Fitting a minibinder to a four-helix bundle

The surface in question lies along the helices of a four-helix bundle protein from unclassified Elusimicrobiota. It mixes aliphatic side chains with aromatic ones, such as Tyr12, Trp17, Phe42 and Tyr53, and has charged residues scattered among them. The binder has 94 residues. All structures and outcomes here are computed, so every effect on binding is a prediction, not a measurement.

The target: MSNDLDVITKTYDLILWCLPQIIKFPKTHRFTIGEKLENLLFDILGNLIEAKYTKNKMEILARTNIQLEKFRYFVRICKDMKFINIDRYEYLSRQINDIGNLIGGWLRQQHHQKGIG

The starting binder: MKKLSKFTKARIKKFKKMGGSEDIAEAPELADKKLIKFFLPGASDKFVDELLAALKKENPDPEEIKKIIEKYEGELKTPNSPFLNFLIEEAANQ

A model of the two together, with the target as the first chain:
């Protein structure tokens, strides 16, 4: 998987994995930090889809990287508050890294195409 | 992976291997519905349900997807959104 569909697919898979976890958060946190996690993931997916159909992708992808870092910090908070165990935190961390690497590859591809054609 | 339903099934199987958690398998329908409602704010449950049903067919028909979008056009704030284009293209399976 080495194209824009690969990162969209990976992000969609992460959403499907996360939503059942968030539903199980304690009620007092589900509609606060849980909803923030959901919205961050949905925004990331939406930005990646938008990037697919936008010629100037660099600003969108840079914005998506910032959202991915926000998501990483919220995930750490969820681990520290014990909403997710260490195994789930490590899995999430790997997925975040993989998505970040795919975005980075997409950004480098954009610079290369502009410079060389 | 070209269809949302195949996409969901294959990914549930993969996620079970990564953690063995039944959590992964419990909400694919809920996740899809939440996702569509996020990108189509104001869309009725009927619109979302019809769209999901069409997308989950073994061989989604992009003309059926377009007709559903046209049927519920009054609920859309942006009828030519990138999300809708993405859904049509996923059905078309170029």
């Amino acid at each position: 998987m080495s194209n824009d569909l690969d990162v969209i697919t990976k992000t969609y898979d992460l959403i499907l994995w996360c939503l059942p976890q968030i539903i199980k958060f304690p009620k007092t946190h589900r509609f606060t930090i849980g909803e923030k996690l959901e919205n961050l993931l949905f925004d990331i997916l939406g930005n990646l889809i938008e990037a697919k159909y936008t010629k100037n992708k660099m600003e969108i992808l840079a914005r998506t990287n910032i959202q991915l870092e926000k998501f990483r910090y919220f995930v750490r908070i969820c681990k520290d508050m014990k909403f997710i165990n260490i195994d789930r935190y490590e899995y999430l961390s790997r997925q975040i890294n993989d998505i970040g690497n795919l975005i980075g590859g997409w950004l480098r591809q954009q610079h290369h195409q502009k410079g060389i054609g | 992976m070209k269809k949302l339903s195949k996409f969901t099934k294959a990914r549930i199987k993969k996620f079970k291997k990564m953690g063995g958690s039944e959590d992964i398998a419990e909400a694919p329908e809920l996740a899809d519905k939440k996702l569509i409602k996020f990108f189509l704010p104001g869309a009725s449950d009927k619109f979302v349900d019809e769209l999901l049903a069409a997308l989950k067919k073994e061989n989604p028909d992009p003309e059926e997807i377009k007709k559903i979008i046209e049927k519920y056009e009054g609920e859309l704030k942006t009828p030519n959104s990138p999300f809708l284009n993405f859904l049509i293209e996923e059905a078309a399976n170029q």

Each round makes replacements in the reference, the best binder so far, and is judged against it.

Round 1 tries L4V/R11L/E26F/E89K. The starting binder has no reliable placement on the target, so the old residues have no known partners. The variant ranks worse and is dropped. Its placement is also uncertain, leaving no contacts to explain why.

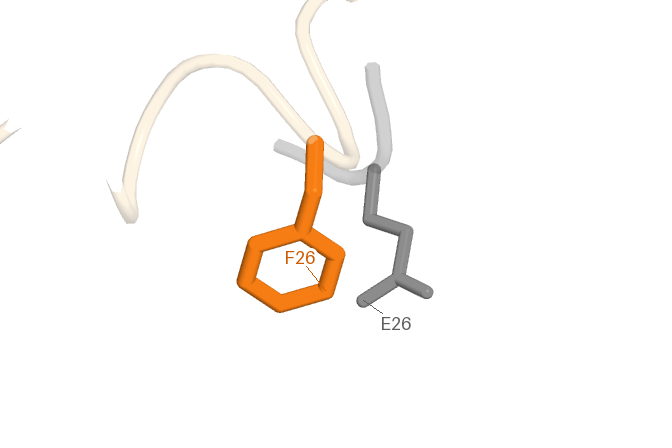
E26F, with no target residue close enough to draw; close-ups show old side chains in gray, new ones in orange and target residues in blue. In every panel, a dashed line is a polar contact in that particular model; the text counts only contacts that most of the models share.

Round 2 makes K3I, at a loop lysine that likewise has no defined partner. Predicted affinity rises, and this becomes the reference. The binder now settles into position, with Ile3 against target Ile8 and Tyr12 and its backbone hydrogen bonded to that tyrosine. A branched hydrocarbon probably suits this patch better than a charge.

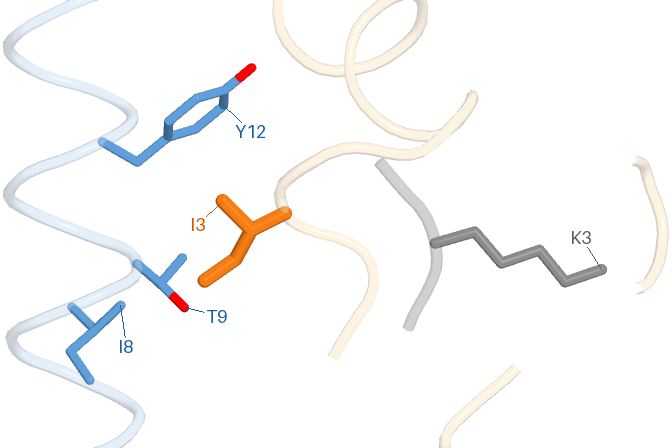
K3I with target Ile8, Thr9 and Tyr12.

Round 3 combines A27E/P28V/D32E/E89D. In helix 2, Ala27 touches target Pro20, Pro28 grazes Tyr12 and Leu16, and Asp32 hydrogen bonds to Tyr12. In helix 5, Glu89 pairs with target Lys52 and hydrogen bonds to Tyr53. The set is predicted to stabilize the complex and is kept. Glu27 adds a salt bridge to target Lys24 and Glu32 reaches Leu16, while Asp89 retains only the Tyr53 bond. The new bridge may help, as may removing a helical proline, but neither is tested alone.

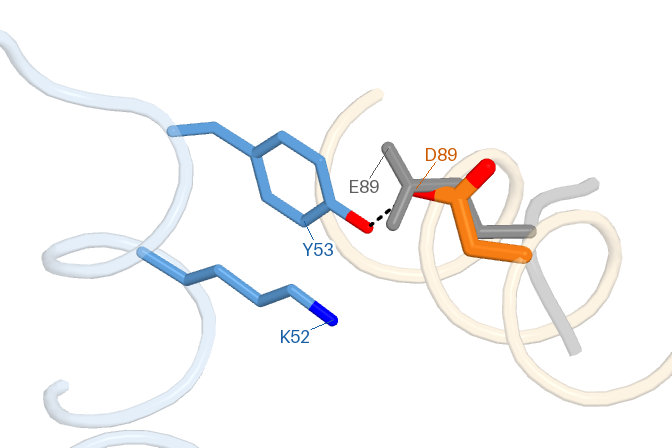
E89D with target Lys52 and Tyr53.

Round 4 brings M1Y/F7L/D89K. Met1 rests on target Leu5, Phe7 has no lasting target contact, and Asp89 bonds to Tyr53. Predicted binding is much weaker, so the reference stays. Tyr1 loses Leu5, and Lys89 touches Tyr53 without the hydrogen bond. A positive charge near target Lys52 may also be unwelcome.

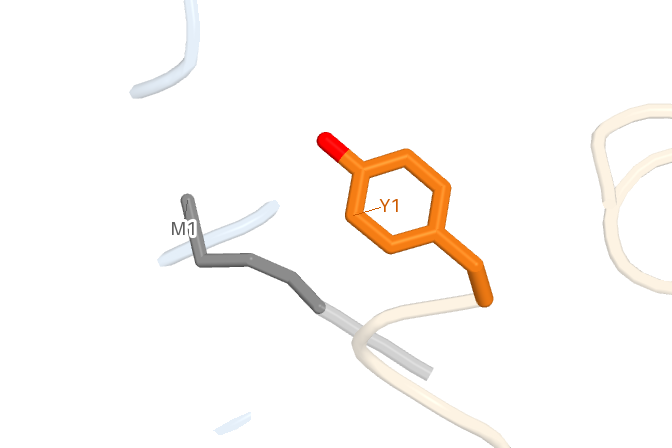
M1Y, with no target residue in range.

Round 5 tests T8A/G20L/N85K. Thr8 and the loop residue Gly20 have no steady partners, while Asn85 lies against target Tyr53. The variant comes out far ahead in the prediction and becomes the reference. Leu20 meets target Trp17, Gln21 and Arg88, Lys85 stays on Tyr53, and binder Lys14 gains a hydrogen bond to target Tyr91. Leucine covering surface that glycine left bare is a plausible cause, though the credit belongs to the whole set.

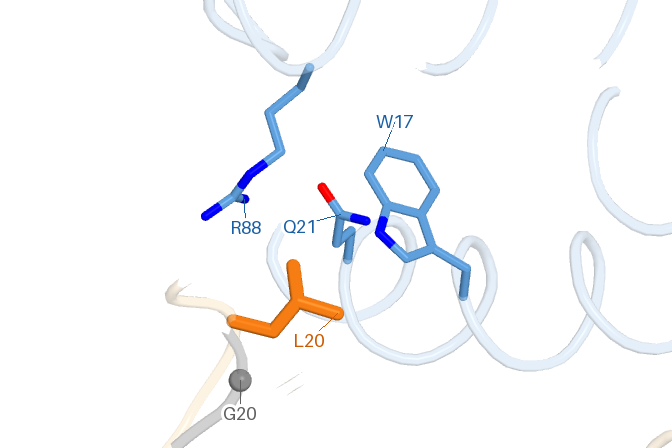
G20L with target Trp17, Gln21 and Arg88.

Round 6 is M18L/K85F/F86Y. Met18 touches target Trp17 and Tyr91, Lys85 touches Tyr53, and Phe86 sits among Ile8, Ile49, Lys52 and Tyr53. Predicted affinity falls, and the set is discarded. Leu18 and Phe85 keep their partners, but Tyr86 loses Lys52, and binder Lys14 lets go of Tyr91. These losses may outweigh new salt bridges from binder Asp89 and Glu90 to target Lys52.

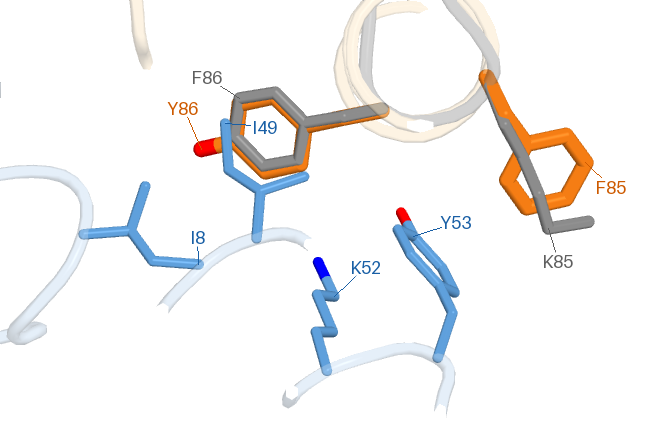
F86Y and K85F with target Ile8, Ile49, Lys52 and Tyr53.

Round 7 makes M1L/L35A/F86I/E90A. Met1 and, faintly, Glu90 touch target Leu5, Phe86 occupies the site just described, and Leu35 nestles among target Tyr12, Ile15, Phe42 and Leu45. The variant ranks far worse. Ala35 only brushes the two aromatics, Ile86 misses Ile8, and the Leu5 contacts vanish. Smaller side chains probably leave hydrophobic hollows underfilled.

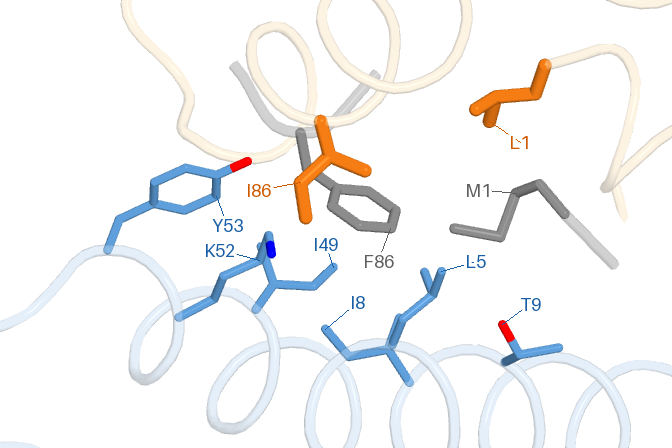
F86I and M1L with target Leu5, Ile8, Thr9, Ile49, Lys52 and Tyr53.

Round 8 restores starting residues with I3K/A8T/L20G/K85N. Ile3 now touches target Thr9 and Tyr12, Leu20 covers the Trp17 patch, Lys85 meets Tyr53, and Ala8 has no partner. The reversal is predicted to destabilize the complex greatly. Lys3 and Gly20 lose hold of the target, although Asn85 adds a backbone hydrogen bond to Tyr53. This fits the idea that hydrophobic residues at 3 and 20 act as anchors.

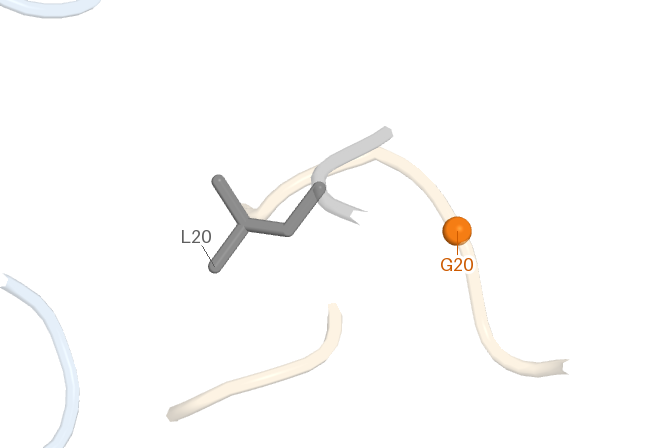
L20G, with no target residue near enough to show.

Round 9 tries F39R/F83I/K85E. Phe39 lies over target Phe42, Leu45 and Gly46, Phe83 skims Ile49, and Lys85 touches Tyr53. Predicted affinity falls sharply. The binder shifts, Arg39 keeps only Gly46, and the bridge from binder Glu27 to target Lys24 breaks. Arginine is probably a poor cover for this nonpolar stretch.

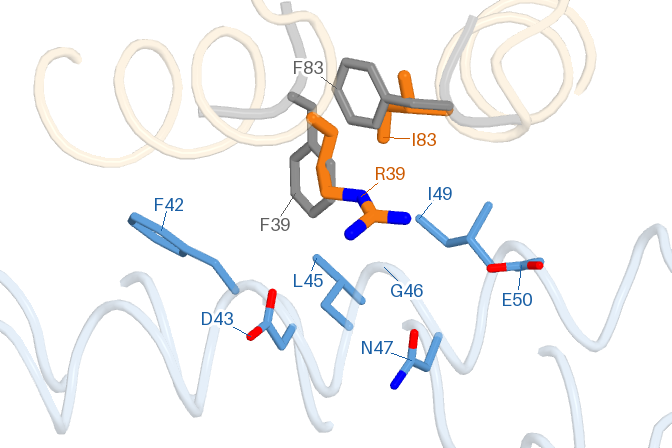
F39R and F83I with target residues including Phe42, Leu45, Gly46 and Ile49.

Round 10 changes only A31N, where the alanine faces target Leu19. The variant comes out far behind in the prediction. Asn31 still touches Leu19, but binder Glu27, Val28 and Lys34 lose target Lys24, Leu16 and Leu19, respectively. A larger, polar side chain seems to disturb the close fit of helix 2.

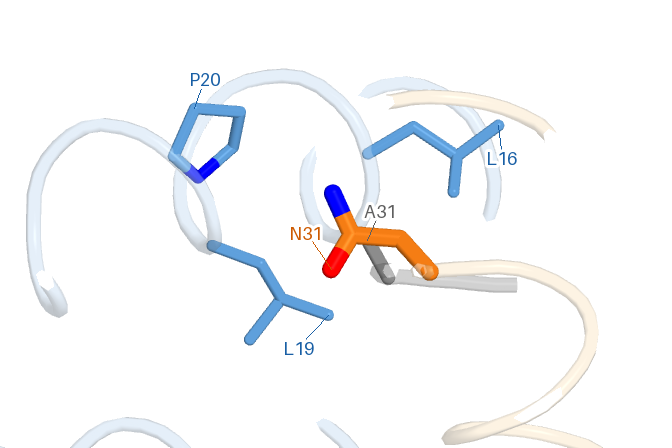
A31N with target Leu16, Leu19 and Pro20.

Round 11 combines K34L/L35N/E90T. Lys34 lies along target Leu19 and Phe42 and pairs with Glu38, Leu35 fills its hydrophobic hollow, and Glu90 grazes Leu5. Predicted binding is far weaker, and the binder can no longer be placed reliably. Removing a salt bridge and putting an amide in a greasy site could both contribute.

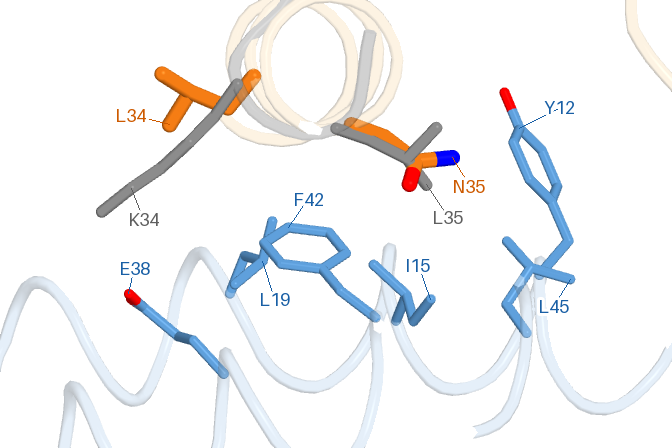
L35N and K34L with target Tyr12, Ile15, Leu19, Glu38, Phe42 and Leu45.

Round 12 tests F15W/L20F/E32D/F39W. Phe15 touches target Leu16 and Trp17, Leu20 and Phe39 cover their respective patches, and Glu32 bonds to Tyr12 while touching Leu16. The set ranks much worse. Trp15 keeps its partners, and Trp39 reaches Ile49 and hydrogen bonds to the Phe42 backbone. However, Phe20 loses Arg88, Asp32 loses Leu16, and helix 1 no longer bonds to target Tyr91. The extra bulk may unsettle a snug interface.

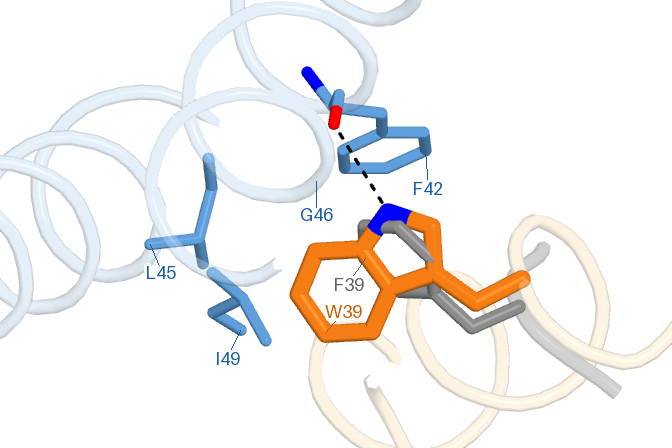
F39W with target Phe42, Leu45, Gly46 and Ile49.

Round 13 brings S21Y/K34R/K85L. Ser21 is in marginal contact with target Lys24, Lys34 spans Leu19, Phe42 and Glu38, and Lys85 touches Tyr53. Predicted affinity drops steeply. Tyr21 finds target Trp17 and Pro20, but Arg34 keeps only the salt bridge, and binder Arg11 leaves target Tyr12 and Leu16. Lysine's hydrocarbon stem may matter at 34 alongside its charge.

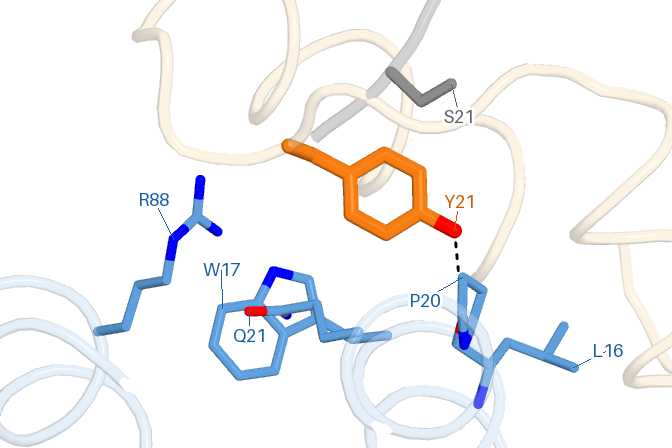
S21Y with target Leu16, Trp17, Pro20, Gln21 and Arg88.

Round 14 is R11E/E27Q/F86K. Arg11 lies on target Tyr12 and Leu16 and pairs with Asp13, Glu27 pairs with Lys24, and Phe86 sits beside Ile49 and Lys52. The prediction puts this variant far behind, with no dependable placement. Glu11 and Lys86 would each face a like charge, and Gln27 cannot form a salt bridge, so any of them could be responsible.

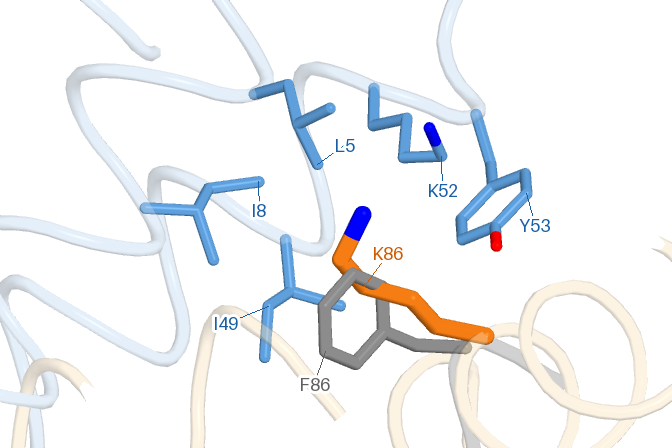
F86K with target Leu5, Ile8, Ile49, Lys52 and Tyr53.

Round 15 makes V48A, in helix 3, where the valine has no steady target contact. The replacement is predicted to destabilize the complex substantially. Ala48 has no partner either, and binder Glu32 loses its bond to target Tyr12. The contacts explain little here; the valine may support the binder's own fold.

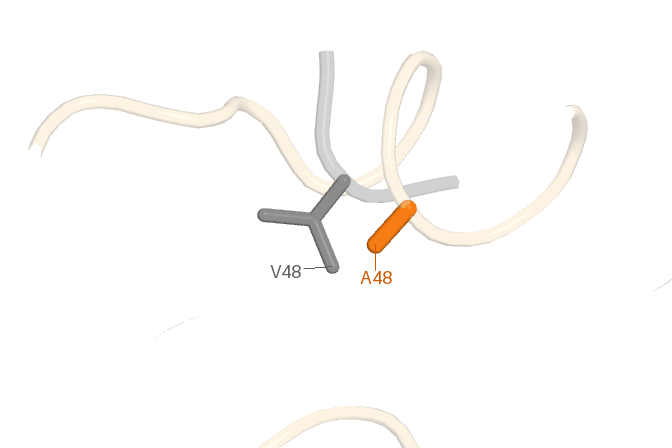
V48A, with no target residue within drawing distance.

Round 16 tries F15S, at the ring that rests on target Leu16 and Trp17. Predicted binding is much weaker. Ser15 reaches neither, and binder Arg11 loses target Tyr12, Asp13 and Leu16. The ring probably both buries hydrophobic surface and holds helix 1 in place.

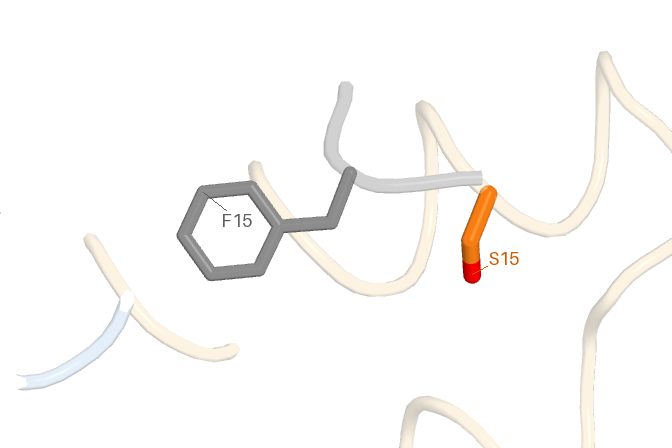
F15S, with no target residue close enough to appear.

The best design is the round 5 reference, carrying K3I/T8A/G20L/A27E/P28V/D32E/N85K/E89D. It ranks far better than the start, and its interface is modeled with confidence.

Its sequence: MKILSKFAKARIKKFKKMGLSEDIAEEVELAEKKLIKFFLPGASDKFVDELLAALKKENPDPEEIKKIIEKYEGELKTPNSPFLKFLIDEAANQ

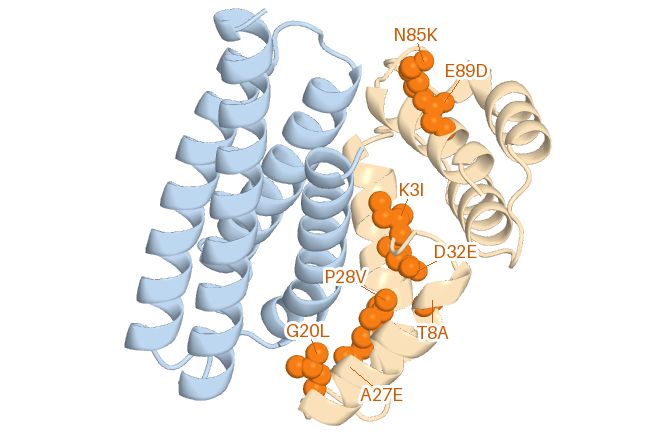
The final complex, with the target pale blue, the binder pale orange and side chains that differ from the start as orange spheres.

The predictions favor well-fitted hydrophobic side chains on this target. Single replacements support isoleucine at binder position 3 beside target Tyr12, phenylalanine at 15 on Leu16 and Trp17, a small alanine at 31 against Leu19, and valine at 48 away from the interface. Grouped replacements suggest leucine at 20 by target Trp17, leucine at 35 and phenylalanine at 39 around Phe42 and Leu45, and phenylalanine at 86 by Ile49 and Tyr53.

Around these, the favored design matches charges, pairing binder Arg11, Glu27 and Lys34 with target Asp13, Lys24 and Glu38. Its Lys14, Glu32 and Asp89 hydrogen bond to target Tyr91, Tyr12 and Tyr53. The predictions argue against shrinking the anchors or making them polar, crowding position 31, facing like charges, and assuming that a bigger ring will fit better.